Antibody variants against the molybdopterin synthase sulfur carrier subunit

The target was the molybdopterin synthase sulfur carrier subunit from Alphaproteobacteria: MKLVYFASVREAIGLSSEEFDVPQDACTVGDLVVRISARSEDHARALHDLPRLRFALDQNMATADTPLLGAQELAIFPPVTGG

The starting antibody Fv, with heavy (HC) and light (LC) chains each numbered sequentially, was: VH: EVQLVESGGGLVQPGGSLRLSCAASGFTFRFSYMNWVRQAPGKGLEWVGEIKLKANSYTTHYAESVKGRFTISRDDSKNSLYLQMNSLKTEDTAVYYCARIDDTYENPFSSGWGFDPWGQGTTVTVSS VL: DIVMTQTPLSLSVTPGQPASISCKSSQSLLPEYGGGSLNWVLQKPGQSPQRLIYEVSKRDSGVPDRFSGSGSGTDFTLKISRVEAEDVGVYYCMQLVSLTTFGQGTKLEIK

Predicted complex (target, then binder):
């Protein structure tokens, strides 16, 4: 699965994107994000505040509860300040 | 339906201990920050403390008035939040609410960051 | 701790008339999560608190459009354009920028 990072998440991780092998037991976006956070200290710091994160799964807005269902891309970003 | 139900309130003497529970349903409990809030009779709302997620090592923070006496814990497998209250004082007499941090994900231009829902509350009375 | 100060602490309003409640914070609730971290909560008589306004100015689901929130920095306001009998209760502002703190509450009564 392709992971795409924006804004402060991108800055903290130091990558705009990367490939990640989805674990067989990761069922939802939140489950996957917990696994991504274990990749390095930078990932852990960027992704530690899970309820503050925003997600898009195959370009559709998603939540931590959203099933992965074989999706190809997950975008992770902070809340947008314009609302 | 998202629900929070507190239990375990009752009458206890000063210096005593009591453990409150909050049963959660209708949402993924393991992904939500949880809080306790209390309200003394005829008074306003007072934040008691918070607990974060397993990914945060279940980090907790407390209001100064309860620090060292109260302990918040959670069991994600049981969808349950707990408040262990020790060295109880008459000032701890209150209705105790659990509350979820809610953030609406459906609009990236909106943040619903706040307490939603609140439980119905459980009454703790500390009296000799 | 960020101190939240509400004024007035009590309001008595004739039905159909406007009401306004002020909330001031001891520190700026600046625009990082600041907009989404200032809430208004209503506790109706005999009920649990319920979220009314989030992100300074956004109405929660089912909240009538006669309720409006505004403000920035340290000064925030909740307005009710036409008070109805169902609006009675205690209104709290709260912040979640640094831990959580509540204002003292403003009791709204019908005259």
């Amino acid at each position: 699965m392709k992971l795409v990072y924006f804004a402060s998440v991108r800055e903290a991780i130091g990558l705009s994107s990367e490939e990640f092998d989805v674990p067989q037991d990761a069922c939802t976006v939140g489950d996957l994000v917990v696994r991504i956070s274990a990749r390095s200290e930078d990932h852990a710091r960027a992704l530690h505040d899970l309820p503050r994160l925003r997600f898009a799964l195959d370009q559709n807005m998603a939540t931590a509860d959203t099933p992965l269902l074989g999706a190809q891309e997950l975008a992770i970003f902070p809340p947008v300040t314009g609302g | 339906e998202v629900q929070l139900v507190e239990s375990g309130g009752g009458l206890v003497q000063p210096g005593g201990s009591l453990r409150l529970s909050c049963a959660a349903s209708g949402f993924t409990f393991r992904f939500s920050y949880m809080n306790w809030v209390r309200q003394a009779p005829g008074k306003g709302l007072e934040w008691v403390g918070e607990i974060k997620l397993k990914a945060n090592s279940y980090t907790t923070h407390y209001a100064e008035s309860v620090k060292g006496r109260f302990t918040i814990s959670r069991d994600d497998s049981k969808n349950s939040l707990y408040l262990q209250m020790n060295s109880l004082k008459t000032e701890d007499t209150a209705v105790y609410y659990c509350a979820r941090i809610d953030d609406t994900y459906e609009n990236p231009f909106s943040s619903g960051w706040g307490f939603d829902p609140w439980g119905q509350g459980t009454t703790v009375t500390v009296s000799s | 701790d960020i101190v939240m100060t509400q004024t007035p602490l009590s309001l008595s309003v004739t039905p159909g008339q406007p009401a306004s409640i002020s909330c001031k914070s001891s520190q700026s609730l600046l625009p990082e999560y600041g907009g989404g971290s200032l809430n208004w909560v209503l506790q109706k008589p005999g009920q649990s608190p319920q979220r009314l306004i989030y992100e300074v100015s956004k109405r929660d689901s089912g909240v009538p459009d006669r309720f409006s929130g505004s403000g920035s920095g340290t000064d925030f306001t909740l307005k009710i354009s036409r008070v109805e009998a169902e609006d009675v209760g205690v209104y709290y502002c709260m912040q979640l920028v640094s831990l959580t703190t509540f204002g003292q509450g403003t009791k709204l009564e019908i005259k």

All structures and binding effects here were computed from modelled interfaces rather than measured.

Round 1 combined HC Thr28Lys and HC Trp113Gln. The threonine had hydrogen-bonded to target Asp65, and the tryptophan had rested against target Pro51 and Arg52. In this binder, the pair sharply reduced predicted binding, so the starting design remained the reference. No reliable pose emerged, and either change could have been responsible.

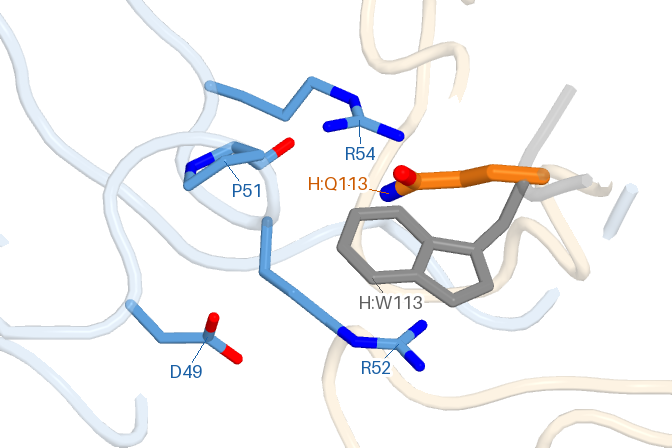
HC Trp113Gln laid onto the earlier pose, with the old side chain gray, the new one orange, and target Asp49, Pro51, Arg52 and Arg54 blue. The close-ups each come from a single predicted structure, whose polar contacts are dashed; the text goes by what most predictions agree on, which may be fewer bonds.

Round 2 made HC Phe31Ile and HC Phe109Ile. The first ring had nestled among target Gly30, Asp31, Leu50 and Ala64, and the second against target Val80. Predicted binding afterwards was greatly reduced. The complex could not be modelled with confidence; perhaps branched isoleucine stood in poorly for a flat ring at one or both sites.

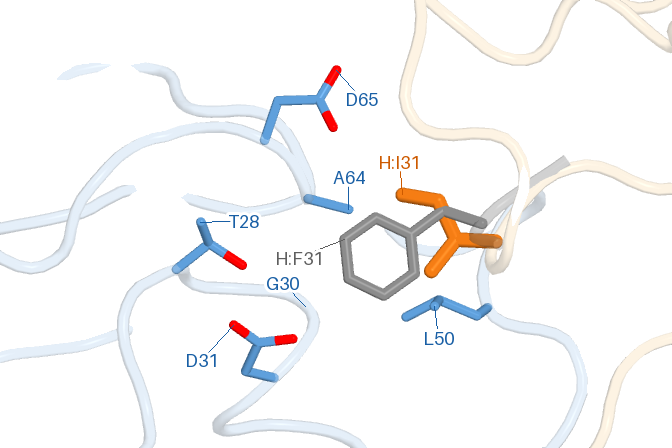
HC Phe31Ile laid onto the earlier pose, near target Gly30, Asp31, Leu50 and Ala64.

Round 3 tried HC Phe31Leu alone, replacing the CDR-H1 ring on that same patch. For this variant, expected binding strength shrank drastically. No convincing pose was found. Since leucine is also hydrophobic, the ring's size and shape probably mattered.

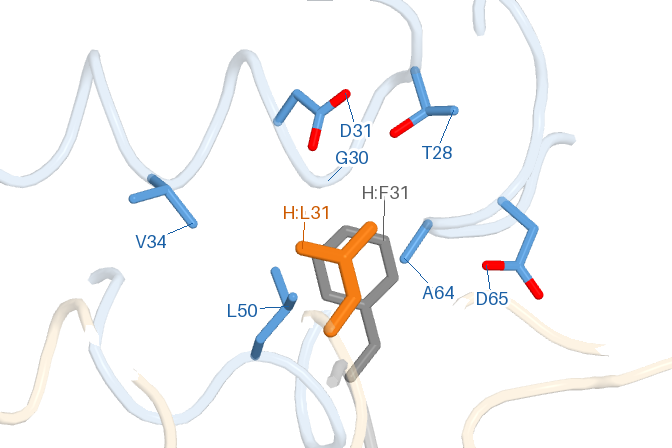
HC Phe31Leu with target Gly30, Asp31, Leu50 and Ala64.

Round 4 introduced LC Gly36Thr and LC Ser37Asp in CDR-L1. The glycine had made no lasting contact, and the serine had only grazed target Arg52. The computed verdict was beneficial, and both changes entered the reference. LC Asp37 formed a salt bridge with that arginine, LC Thr36 had no steady partner, and HC Pro108 gained contact with target Phe77. Charge pairing was a plausible explanation, although neither change was tested alone.

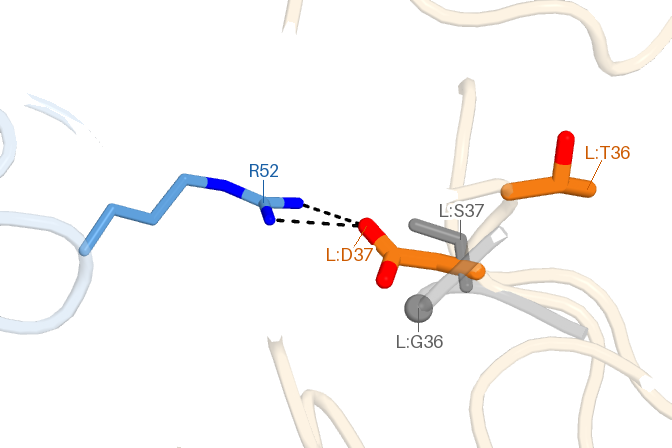
LC Gly36Thr and Ser37Asp with target Arg52.

Round 5 tested HC Tyr33Trp, where the tyrosine had hydrogen-bonded to target Asp49 and leaned on both it and Pro51. The prediction was a large loss. The variant had no dependable pose, possibly because tryptophan is bulkier and lacks the hydroxyl.

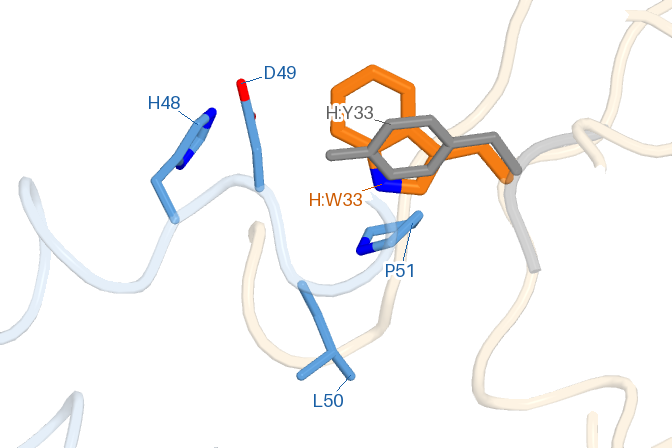
HC Tyr33Trp with target His48, Asp49 and Pro51.

Round 6 made HC Asp103Leu in CDR-H3, where the aspartate had formed a salt bridge with target Arg54. In this binder, the change cut predicted binding severely. The leucine settled against target Pro51, while HC Leu53 lost that proline and HC Pro108 lost target Phe77. Nonpolar contact apparently could not replace the charge pair.

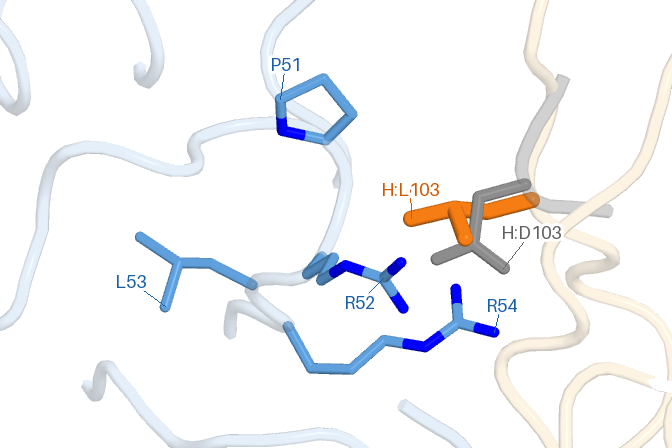
HC Asp103Leu with target Pro51 and Arg54.

Round 7 tried HC Tyr105Ala, at a ring that had lain against target Arg54. Modelled binding after the change was reduced. Alanine kept no steady contact, and HC Pro108 again parted from target Phe77. The arginine probably benefited from a broad aromatic neighbour.

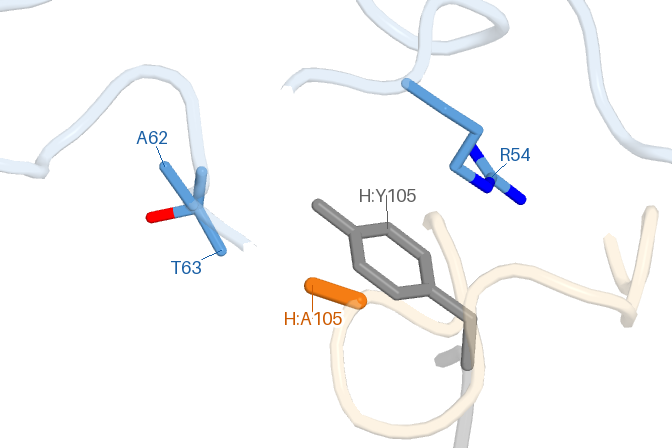
HC Tyr105Ala with target Arg54, Ala62 and Thr63.

Round 8 introduced LC Gly34Leu, where the glycine had brushed target Pro79, Val80 and Thr81. Predicted binding strength grew, and this variant became the reference. The leucine lay against target Arg52 and Pro79, likely filling space that glycine had left empty. HC Ser111 also engaged both residues, though HC Trp113 lost contact with target Pro51.

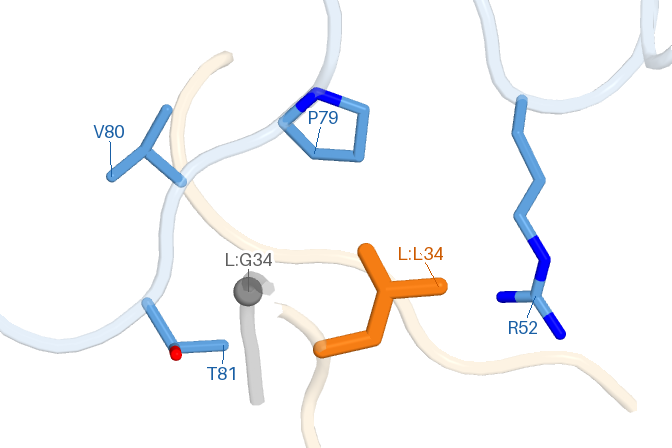
LC Gly34Leu with target Arg52, Pro79, Val80 and Thr81.

Round 9 tested LC Tyr33Phe, at a tyrosine that had only skimmed target Pro79 and Val80. The computed verdict was essentially neutral, and the reference kept tyrosine. Phenylalanine rested on target Val80, and the hydroxyl seemed to matter little.

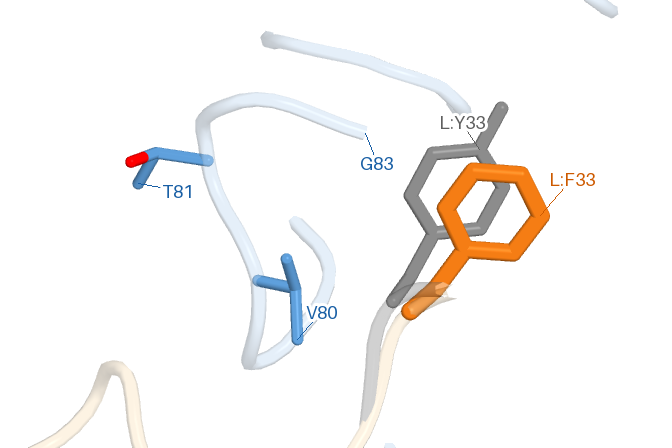
LC Tyr33Phe with target Val80, Thr81 and Gly83.

Round 10 paired HC Phe109Tyr with LC Leu34Thr. The phenylalanine had contacted target Phe77, and the leucine target Arg52 and Pro79. The prediction came out as a loss. HC Tyr109 made a backbone-to-backbone hydrogen bond with target Val80, while LC Thr34 hardly reached the target. Thinner packing there may have been the cost, but the two effects were not separated.

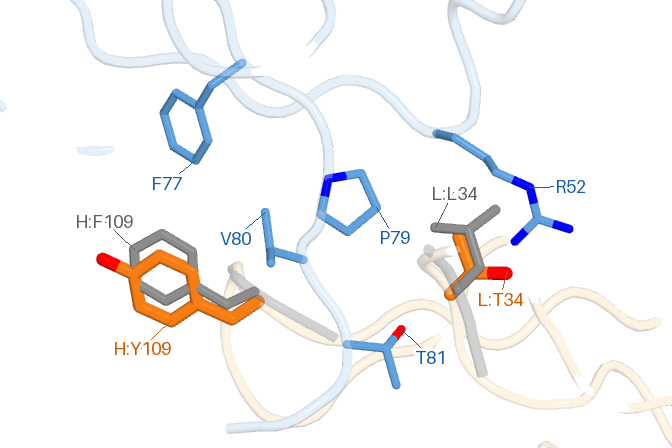
HC Phe109Tyr and LC Leu34Thr with target Arg52, Phe77, Pro79 and Val80.

Round 11 made HC Ala55Leu in CDR-H2, where the alanine had touched target Val34. In this binder, the change boosted predicted binding, and it joined the reference. Leucine kept that contact and extended to target Leu50, presumably covering more of this hydrophobic helical surface.

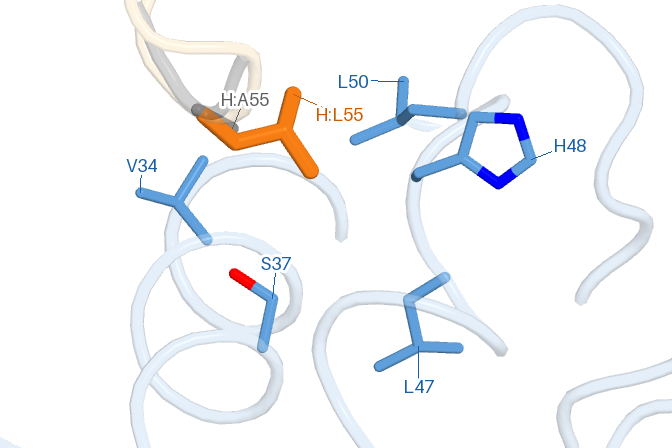
HC Ala55Leu with target Val34, Leu47 and Leu50.

Round 12 tried HC Ser111Tyr. The serine had hydrogen-bonded to target Arg52 and touched target Pro79. Expected binding afterwards was weaker. Tyrosine kept only the proline contact. Although LC Tyr33 also reached that proline, HC Pro108 let go of target Arg54 and LC Leu34 of target Arg52, suggesting that the ring crowded its neighbours.

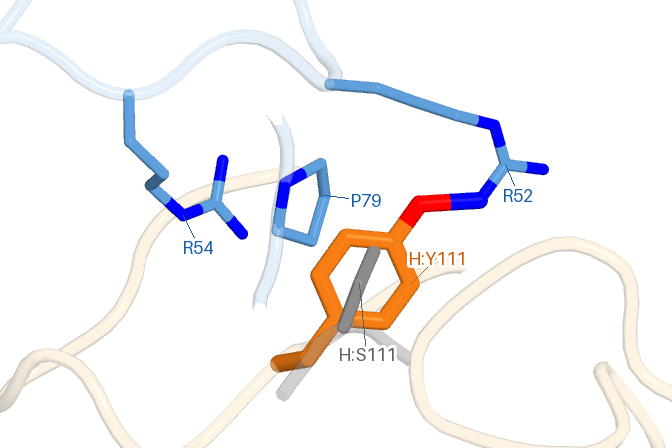
HC Ser111Tyr with target Arg52, Arg54 and Pro79.

Round 13 tested HC Leu53Phe, at a leucine that had sat against target Pro51. For this variant, modelled binding strength shrank greatly. The ring touched both target Leu50 and Pro51, but HC Phe31 lost target Leu50 and LC Leu34 lost target Arg52. The extra bulk probably disturbed the surrounding fit.

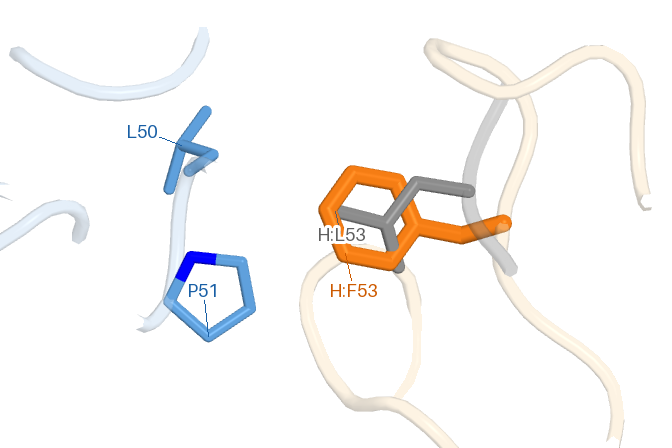
HC Leu53Phe with target Leu50 and Pro51.

Round 14 made HC Phe31Gln, with the ring still seated among target Gly30, Asp31, Leu50 and Ala64. The computed verdict was strongly detrimental. No trustworthy pose resulted, as with leucine, again suggesting a need for the aromatic ring.

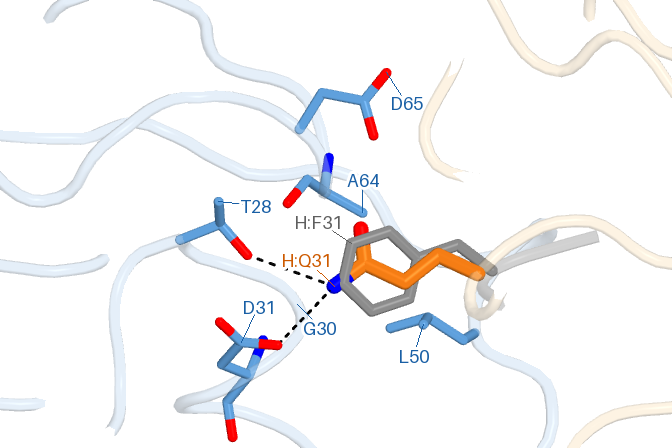
HC Phe31Gln with target Gly30, Asp31, Leu50 and Ala64.

Round 15 combined HC Tyr33Arg and HC Leu55Tyr. The tyrosine had hydrogen-bonded to the target's Asp49 and His48 backbone and touched its Pro51, while the leucine had covered target Val34 and Leu50. The prediction was a heavy loss. The antibody docked differently, with HC Arg33 lacking a steady partner and HC Tyr55 meeting target Lys2, Val4 and Ser17. Either change might have unsettled the original arrangement.

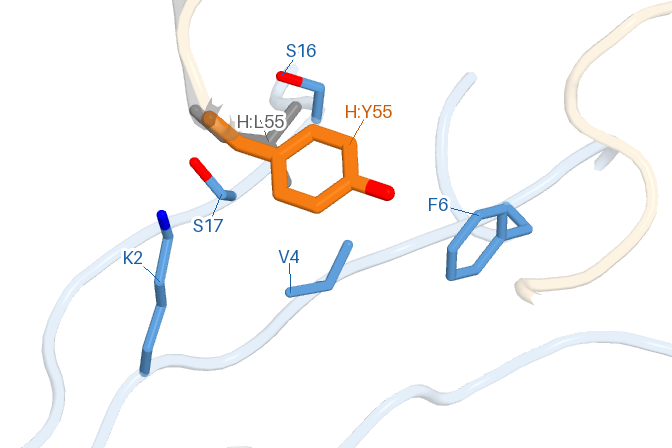
HC Leu55Tyr near target Lys2, Val4 and Ser17, with the old binder laid onto the new pose.

Round 16 paired HC Leu55Asn with HC Trp113Tyr. The leucine had contacted target Val34 and Leu50, and the tryptophan target Pro51 and Arg52. In this binder, the pair reduced predicted binding. HC Asn55 kept target Val34 and traded Leu50 for hydrogen bonds to the target backbone at Leu47 and His48. HC Tyr113 kept both partners and added a hydrogen bond to target Asp49. Some contacts formed elsewhere, but HC Pro108 lost packing against target Arg54 and Phe77, and LC Leu34 against target Arg52. The new hydrogen bonds apparently did not repay the lost packing, though neither change could be blamed alone.

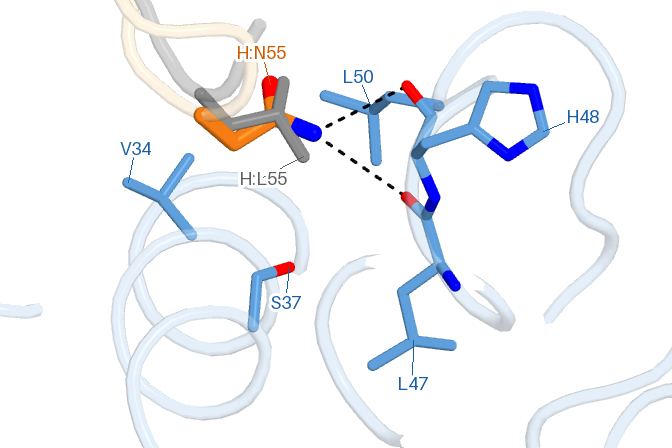
HC Leu55Asn with target Val34, Leu47, His48 and Leu50.

The best design overall was the reference from round 11, carrying HC Ala55Leu and LC Gly34Leu, Gly36Thr and Ser37Asp. It had a confidently modelled interface and was predicted to bind far better than the start: VH: EVQLVESGGGLVQPGGSLRLSCAASGFTFRFSYMNWVRQAPGKGLEWVGEIKLKLNSYTTHYAESVKGRFTISRDDSKNSLYLQMNSLKTEDTAVYYCARIDDTYENPFSSGWGFDPWGQGTTVTVSS VL: DIVMTQTPLSLSVTPGQPASISCKSSQSLLPEYLGTDLNWVLQKPGQSPQRLIYEVSKRDSGVPDRFSGSGSGTDFTLKISRVEAEDVGVYYCMQLVSLTTFGQGTKLEIK

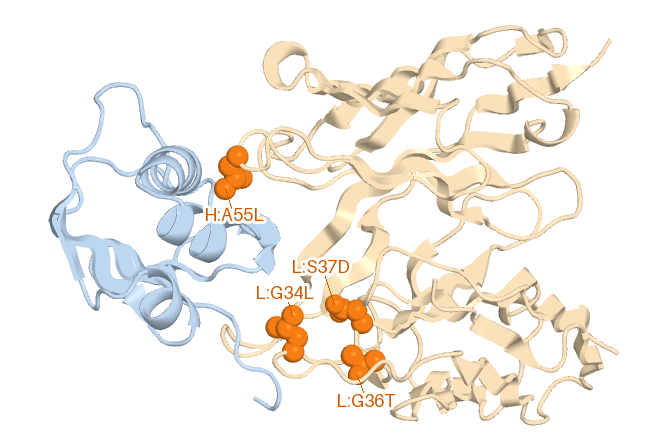
The whole final complex, with the target pale blue, the binder pale orange and the side chains that differ from the start as orange spheres.

Taken together, the predictions favored close packing on the target surface around Val34, Leu50 and Pro51, with phenylalanine at HC 31, tyrosine at HC 33 and leucines at HC 53 and 55. They also favored giving each interface arginine on the target both an acidic partner and a packing partner. Target Arg54 had HC Asp103 and Tyr105. Target Arg52 had LC Asp37 and Leu34, along with small, polar HC Ser111 and aromatic HC Trp113, while HC Phe109 covered target Phe77 and Val80. Support for LC Asp37, HC Phe109 and HC Trp113 came only from paired changes.

The predictions argued against removing the rings at HC 31 and 105, neutralizing HC 103, or putting larger aromatics at HC 33, 53 and 111. Added bulk was favored where a small residue already lay beside nonpolar target surface, as with leucine at LC 34 and HC 55.